Biochemist: What are the target and the starting design?

Structural biologist: The target is cobalt-precorrin-6x reductase from Mycobacteriaceae: MAPGTAIAVGSDREAAETVARNGYSRVFLTTGRSGTRVFEDVDAWFLIRAVTAPDPDTLPARHELLLSRGPYDYEGELALLREHRIDALVTKNSGGAMTEPKLRAAETAGVPVVMVDRPPLPPGVRAVATVEEAVEWVRR

The starting design is a 64-residue minibinder: RSELEEFLEEMEEYDPEEDMDEIEQKLMSILRKIRGSIDDDFEIVFPSFEDIYEFVKELIKIFN

Structure prediction before any mutation:
């Protein structure tokens, strides 16, 4: 597997299947507290980052919790990848930008990234991206 | 309305960098309950956690 490769998947379940299929052994989960259940039966060791501990019943057998809240920086992310010998990063796709600290760190460390894509907007749906517009819509 | 206040408190359990999609989905679920139905021709996609936080605070003012 070429280092620094990003693999886009359409769901958390597909991410878990990709981890299993590619044989990653030490996986950094950065998909938040609710994204752990799909990895429960995957035979790998997981570093799981969340603000508060996830439900123990949703955790894979081999894991370490990292209770932490952002923002995160490049050096800290790179240190985590190296210290824990991470061989895959699982994250949500925030638009494919490689400017995020964890993505830059994964590229530097040669760690493959499994990115869970955001579902596309349905046809004919427009995005409302400002608080003012959203409030105006609610008031109609 | 109390659901909005609970959601605002719940946001402290989320990581602004890693949980944005889930936060947005929960917000839309709450909005559908409040409005009864939502026009399917748009979706709210805020660029930051702070935008969502401000929006929820404004909603609490509107529905109190």
């Amino acid at each position: 597997m070429a280092p620094g490769t990003a693999i886009a998947v359409g769901s958390d379940r597909e991410a878990a299947e990709t981890v299993a299929r590619n044989g990653y052994s030490r996986v950094f989960l950065t998909t938040g507290r609710s994204g752990t259940r799909v990895f429960e039966d995957v035979d790998a060791w997981f570093l799981i980052r969340a603000v508060t501990a996830p439900d123990p019943d949703t955790l894979p057998a081999r894991h370490e919790l990292l209770l932490s809240r952002g923002p995160y920086d490049y050096e800290g992310e790179l240190a985590l990848l190296r210290e824990h010998r991470i061989d895959a990063l699982v994250t949500k796709n925030s638009g494919g930008a490689m400017t995020e600290p964890k993505l830059r760190a994964a590229e530097t460390a040669g760690v493959p990234v499994v990115m869970v894509d955001r579902p596309p907007l349905p046809p004919g749906v427009r995005a409302v991206a400002t608080v003012e517009e959203a409030v105006e819509w609610v008031r109609r | 309305r109390s659901e909005l206040e609970e959601f605002l408190e719940e946001m402290e359990e989320y990581d602004p960098e890693e949980d944005m999609d889930e936060i947005e989905q929960k917000l839309m679920s709450i909005l559908r309950k409040i409005r009864g139905s939502i026009d399917d021709d748009f979706e709210i996609v805020f660029p930051s956690f702070e935008d969502i936080y401000e929006f929820v605070k404004e909603l609490i003012k509107i529905f109190n």

Every structure and binding effect described here is a computational prediction, not a measurement.

Biochemist: How does the binder sit?

Structural biologist: An acidic binder stretch, E12 to E24, faces the target's basic R33, R49, R69, K102 and R118. A short binder strand pairs its backbone with target R126 and V128. Binder F46 and the third helix, including F55, cover a hydrophobic target helix bearing V131, A134, V135 and V138.

Biochemist: What happens with E13N, F42V and S48E?

Structural biologist: This mutant ranks better and becomes the parent sequence. In the strand, V42 still meets target V128 and W137 but leaves R126; valine's preference for strands may help. N13 gives up a salt bridge to target R33, and position 48 makes no lasting contact either way. No substitution can be credited alone.

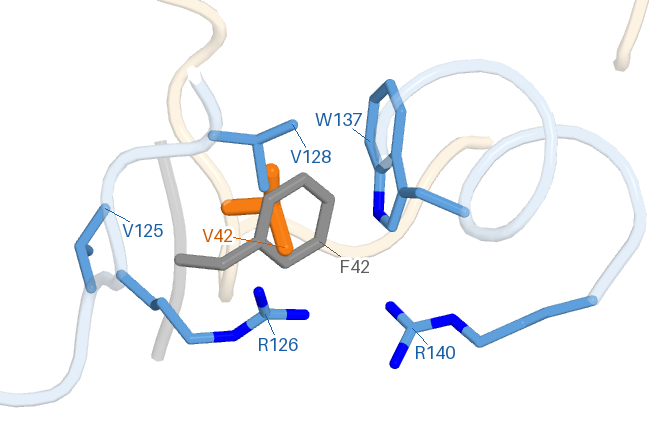
F42V near target R126, V128 and W137, with the old side chain gray, the new one orange and target residues blue. These views use one predicted model apiece and draw its polar contacts as dashes; some don't hold up in repeat predictions, and the text doesn't count them.

Biochemist: And P16Y, D41V and V42Y?

Structural biologist: They are expected to reduce affinity, so the parent sequence stays. Y42 reaches target R126 again, but V41 cannot keep the salt bridge to target R140. In the acidic loop, Y16 loses proline's fit against target R69 and G70.

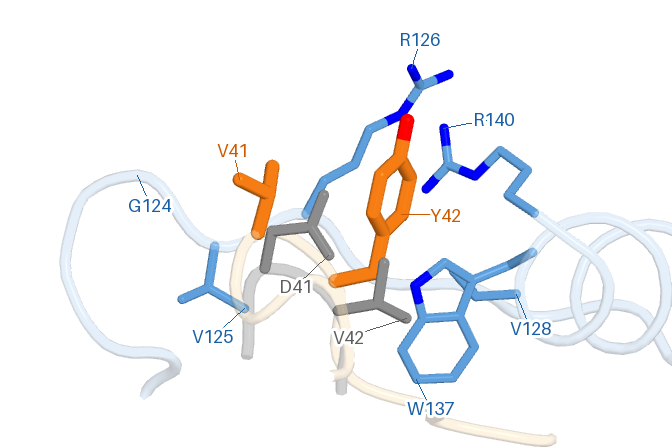
V42Y and D41V beside target R126, V128, W137 and R140.

Biochemist: What about D19E, I38L and V45T?

Structural biologist: These should enhance predicted affinity and are carried forward. Loop residue D19 only grazed the target. One carbon longer, E19 lies against target G32 and engages R33 through both a salt bridge and a hydrogen bond to its backbone, a plausible source of the gain. L38 stays on target W137, while T45 keeps its backbone pairing but loses contact with target R118 and A127.

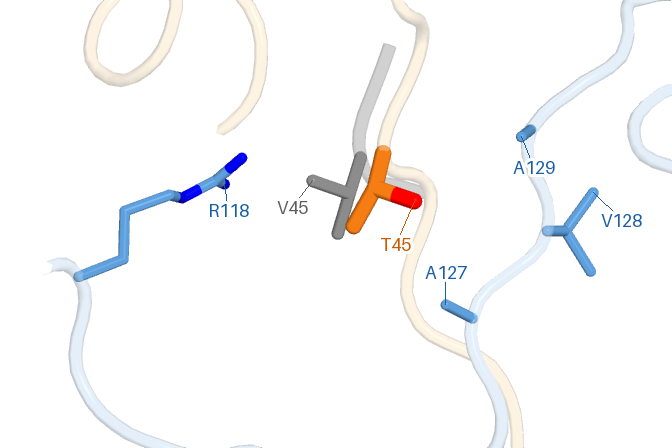
V45T near target R118, A127 and V128.

Biochemist: How do E19D, D41N and E43Q fare?

Structural biologist: The mutant ranks worse and is set aside. Shortening residue 19 undoes its bonds to target R33, and neutral N41 forfeits the salt bridge to target R140. Q43 keeps the glutamate's contacts, so the other substitutions are likelier causes.

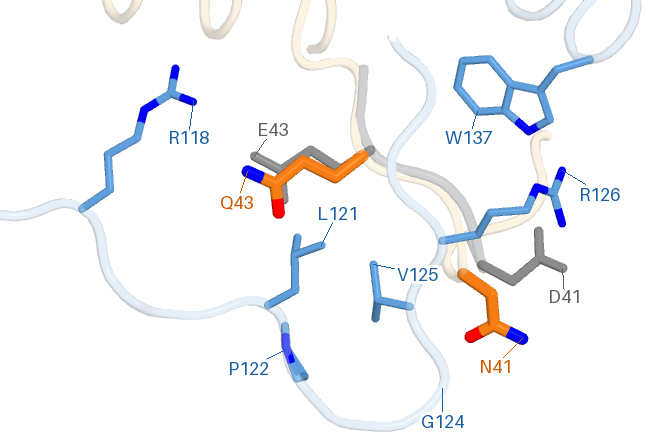
E43Q and D41N near target L121, V125 and R126.

Biochemist: In the third helix, what do F55V and E58L do?

Structural biologist: Together they are expected to reduce affinity greatly, and are dropped. F55 spans target V131, A134, V135 and V138, whereas valine reaches only V131 and A134. L58 touches target V135 as glutamate did, so the lost hydrophobic coverage probably matters more.

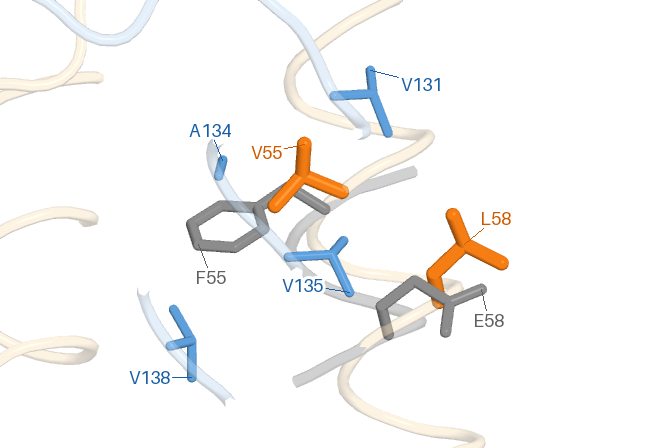
F55V and E58L against target V131, A134, V135 and V138.

Biochemist: And D15N, E43Y and E58F?

Structural biologist: The ranking is about the same, and the parent sequence stands. F58 extends from target V135 to V138 and R139, but N15 loses a hydrogen bond to the backbone of target G70. Y43 preserves the strand pairing and the contact with target L121. Gains and losses may cancel.

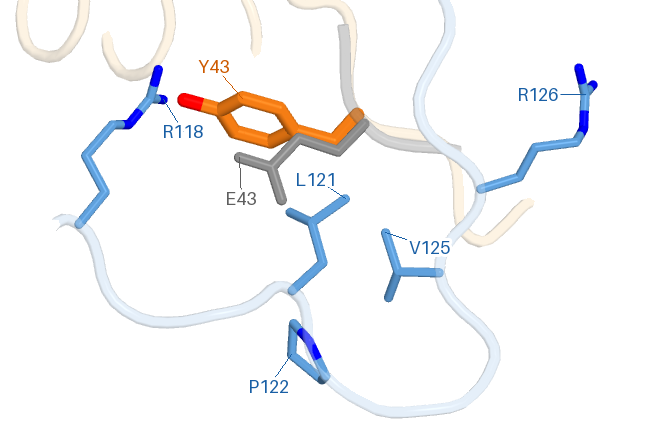
E43Y beside target R118, L121 and R126.

Biochemist: What does D51M do by itself?

Structural biologist: It ranks far worse and is rejected. Binder D51, in the third helix, only brushes target V131, so its contacts don't explain this. The mutant cannot be placed reliably on the target.

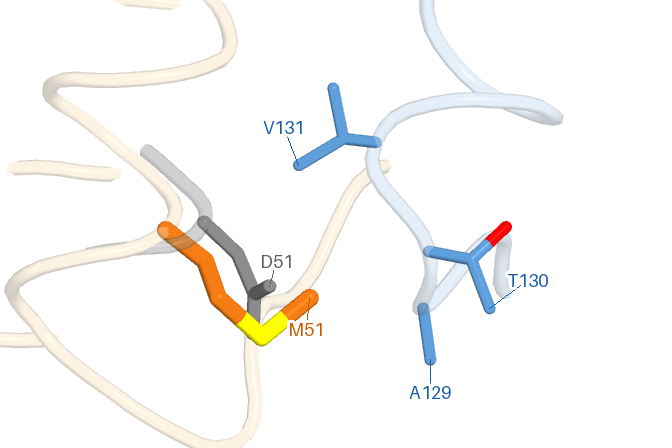
D51M near target A129, T130 and V131.

Biochemist: What of E24Y, L38F and T45N?

Structural biologist: Predicted affinity is essentially unchanged, so they aren't kept. Y24 loses the second helix's salt bridge to target R118, F38 still rests on target W137, and N45 retains the backbone pairing. New bonds from binder D40 to target R126 and W137 may compensate.

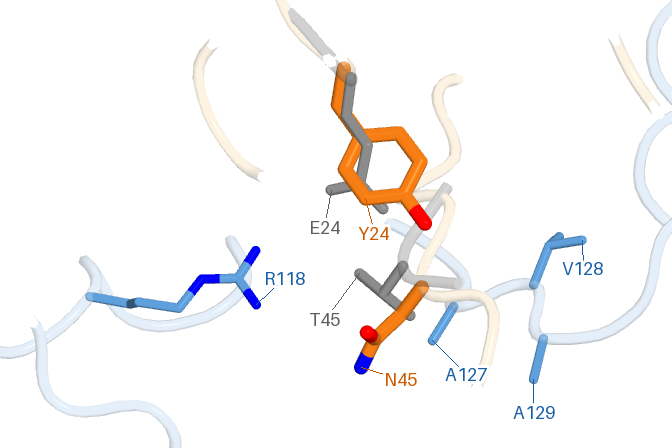
T45N and E24Y near target R118, A127 and V128.

Biochemist: How about N13D and L38N?

Structural biologist: This pair ranks worse, leaving the parent sequence in place. D13 loses a backbone hydrogen bond to target R33. Polar N38 comes away from target W137, whose broad ring probably prefers a hydrophobic neighbour such as isoleucine, leucine or phenylalanine.

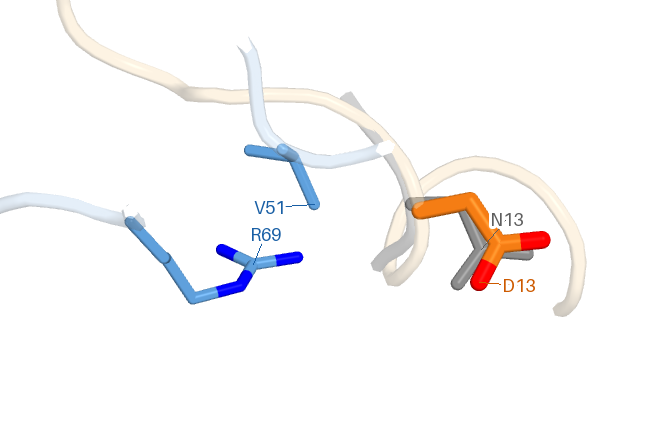
N13D beside target V51 and R69.

Biochemist: And E17M, D41F and I62E?

Structural biologist: A large reduction in affinity is expected, and they are discarded. In the parent sequence, E17 lies against target P71, D41 pairs with target R140, and I62 leans on target R139. The mutant's binding position is too uncertain to say which change matters.

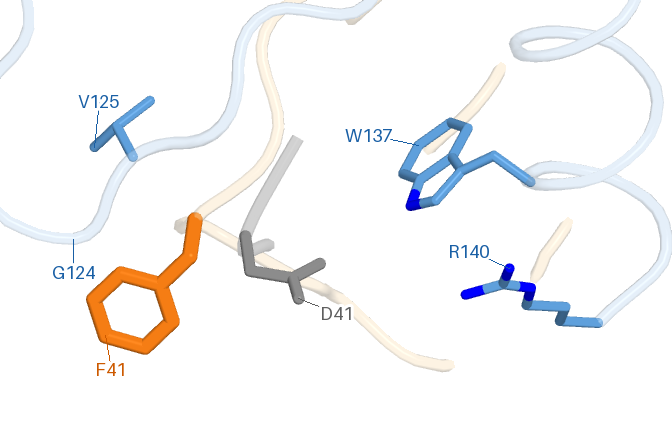
D41F near target V125, W137 and R140.

Biochemist: What comes of D41W, F46A and E54N?

Structural biologist: They rank far worse and go no further. Just past the strand, F46 covers target A129, T130, V131 and A134; alanine holds none of them, probably leaving a hydrophobic gap. W41 trades the R140 salt bridge for contact with target V125, and N54 draws back from target V131.

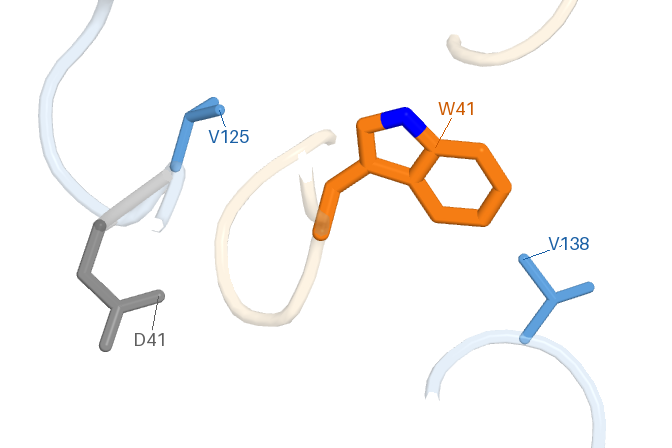
D41W near target V125 and V138, with the old binder laid onto the new pose.

Biochemist: And E43W with I62Y?

Structural biologist: This mutant also ranks far worse and isn't retained. Large rings replace side chains that met target L121 and R139. Crowding is conceivable, although tyrosine is tolerated at 43, and no trustworthy complex emerges to settle it.

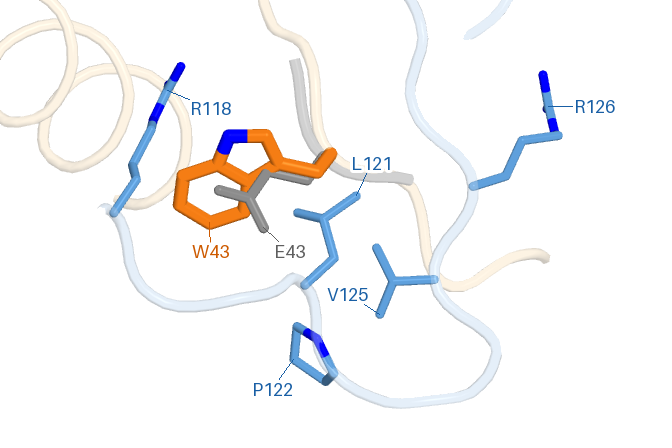
E43W beside target R118, L121 and R126.

Biochemist: What about E18D alone?

Structural biologist: It is expected to enhance affinity and joins the parent sequence. Aspartate keeps the contact with target T30 and the salt bridges to R49 and K102, while its backbone gains a hydrogen bond to target K92. The shorter side chain may seat the loop better without sacrificing charge.

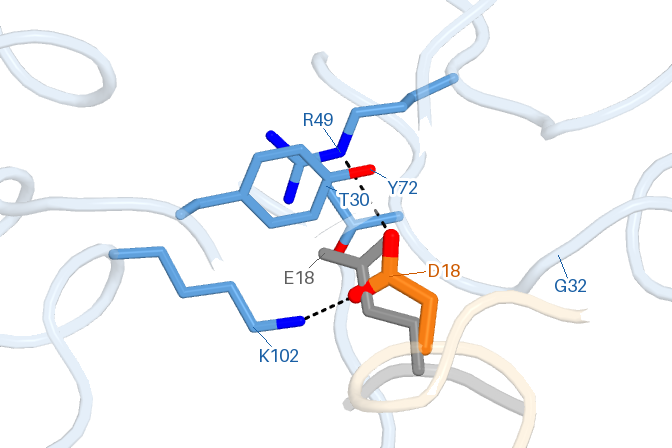
E18D among target T30, R49 and K102.

Biochemist: How do R35L and D41E compare with that?

Structural biologist: They rank worse and are left out. Binder R35 hydrogen-bonds to the backbone of target V138 and R140; leucine cannot, and rests on target W137 instead. Despite keeping its charge, E41 loses both the R140 salt bridge and the backbone pairing with target R126, suggesting that geometry matters too.

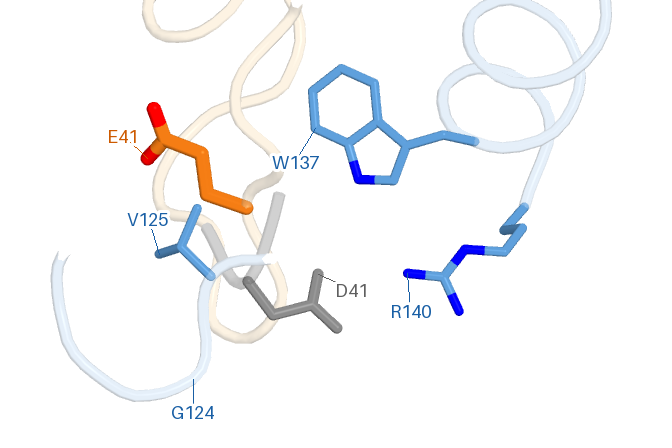
D41E near target V125, W137 and R140.

Biochemist: And R35W, V42W and F63Y?

Structural biologist: Affinity is expected to be sharply reduced, so the parent sequence holds. W42 adds target A134 and V138 to its contacts, but binder M28 and L38 lose target W137, perhaps displaced by the bulk. W35 lacks arginine's hydrogen bonds, and Y63 slips off target V138.

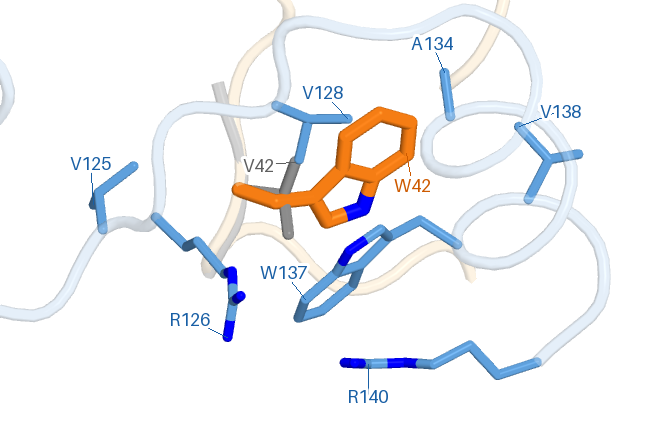
V42W among target V128, A134, W137 and V138.

Biochemist: What happens with D18E, E19D and D41N?

Structural biologist: The mutant ranks far worse and is passed over, though its acidic loop keeps the same charge. E18 loses the backbone bond to target K92, D19 falls short of bonding to target R33, and N41 again lacks the R140 salt bridge. Where each charge sits appears to matter.

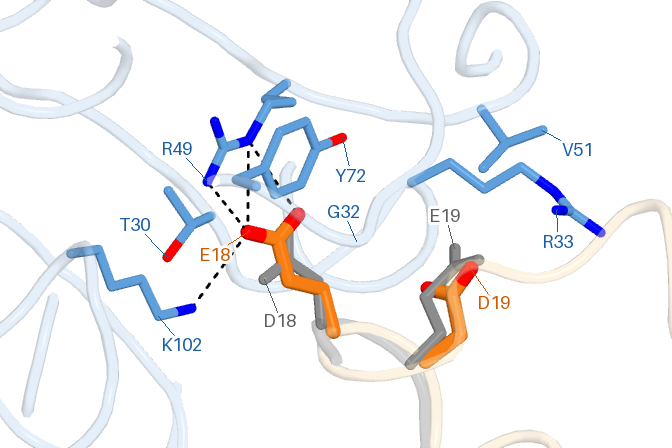
D18E and E19D near target R33, R49 and K102.

Biochemist: And D18M, E22T and F46M?

Structural biologist: These are expected to reduce affinity substantially and aren't adopted. M18 touches more target residues but cannot form salt bridges with R49 and K102, which probably need an opposing charge. T22 keeps a hydrogen bond to target S34 but loses the K92 salt bridge, and M46 misses target A134.

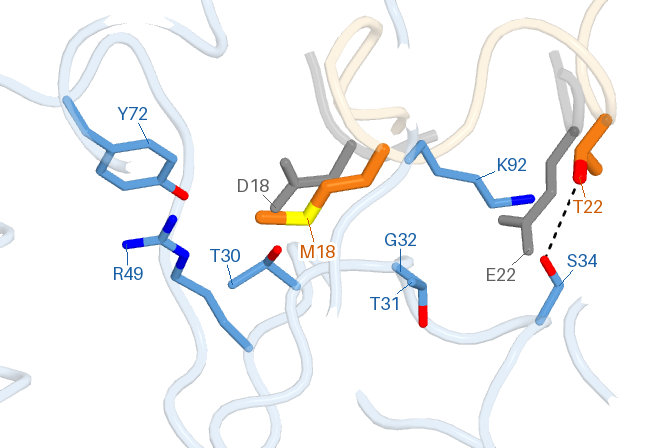
D18M and E22T near target S34, R49 and K92.

Biochemist: What do T45I and F49Y give?

Structural biologist: They rank better and are kept. I45 restores the contact with target R118 and A127 that valine had, while preserving backbone pairing. F49 only skimmed target R69, but tyrosine's hydroxyl allows a hydrogen bond to it. Either or both could contribute.

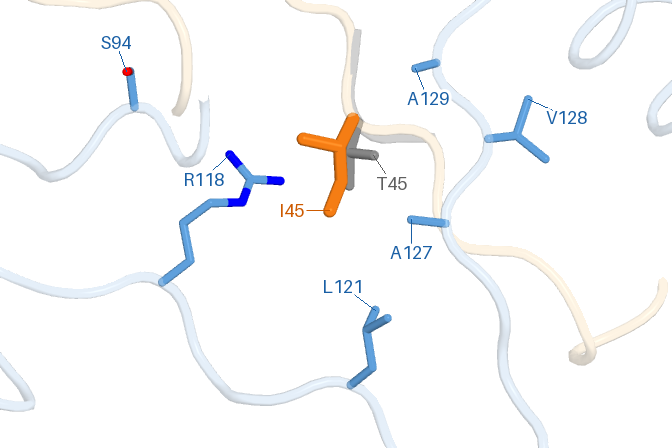
T45I beside target R118, A127 and V128.

Biochemist: Which design comes out best overall?

Structural biologist: That last mutant, which carries E13N, E18D, D19E, I38L, F42V, V45I, S48E and F49Y relative to the start. It ranks far better than the starting design, with a confidently predicted interface.

Its sequence is: RSELEEFLEEMENYDPEDEMDEIEQKLMSILRKIRGSLDDDVEIIFPEYEDIYEFVKELIKIFN

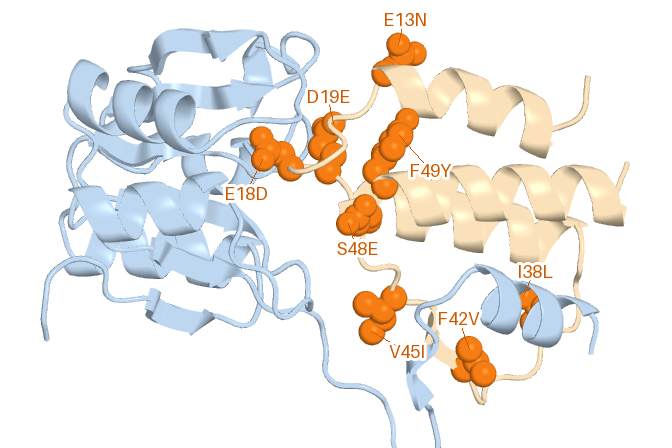
The final complex, with the target pale blue, the binder pale orange and side chains that differ from the start as orange spheres.

Biochemist: So what does this target want from a binder?

Structural biologist: The predictions favor well-placed acids against its basic residues: binder D18 for target R49 and K102, E19 for R33, and D41 for R140. They favor backbone pairing with target R126 and V128, with a compact valine at binder position 42 and isoleucine at 45. The target helix appears to want phenylalanines at binder positions 46 and 55 and a hydrophobic residue at 38. Binder R35 and Y49 supply hydrogen bonds.

They argue against shrinking those phenylalanines, removing or resizing those acids, putting large rings at 42, or placing methionine at 51. Only E18D and D51M appear alone, so the other preferences are inferred from combined substitutions.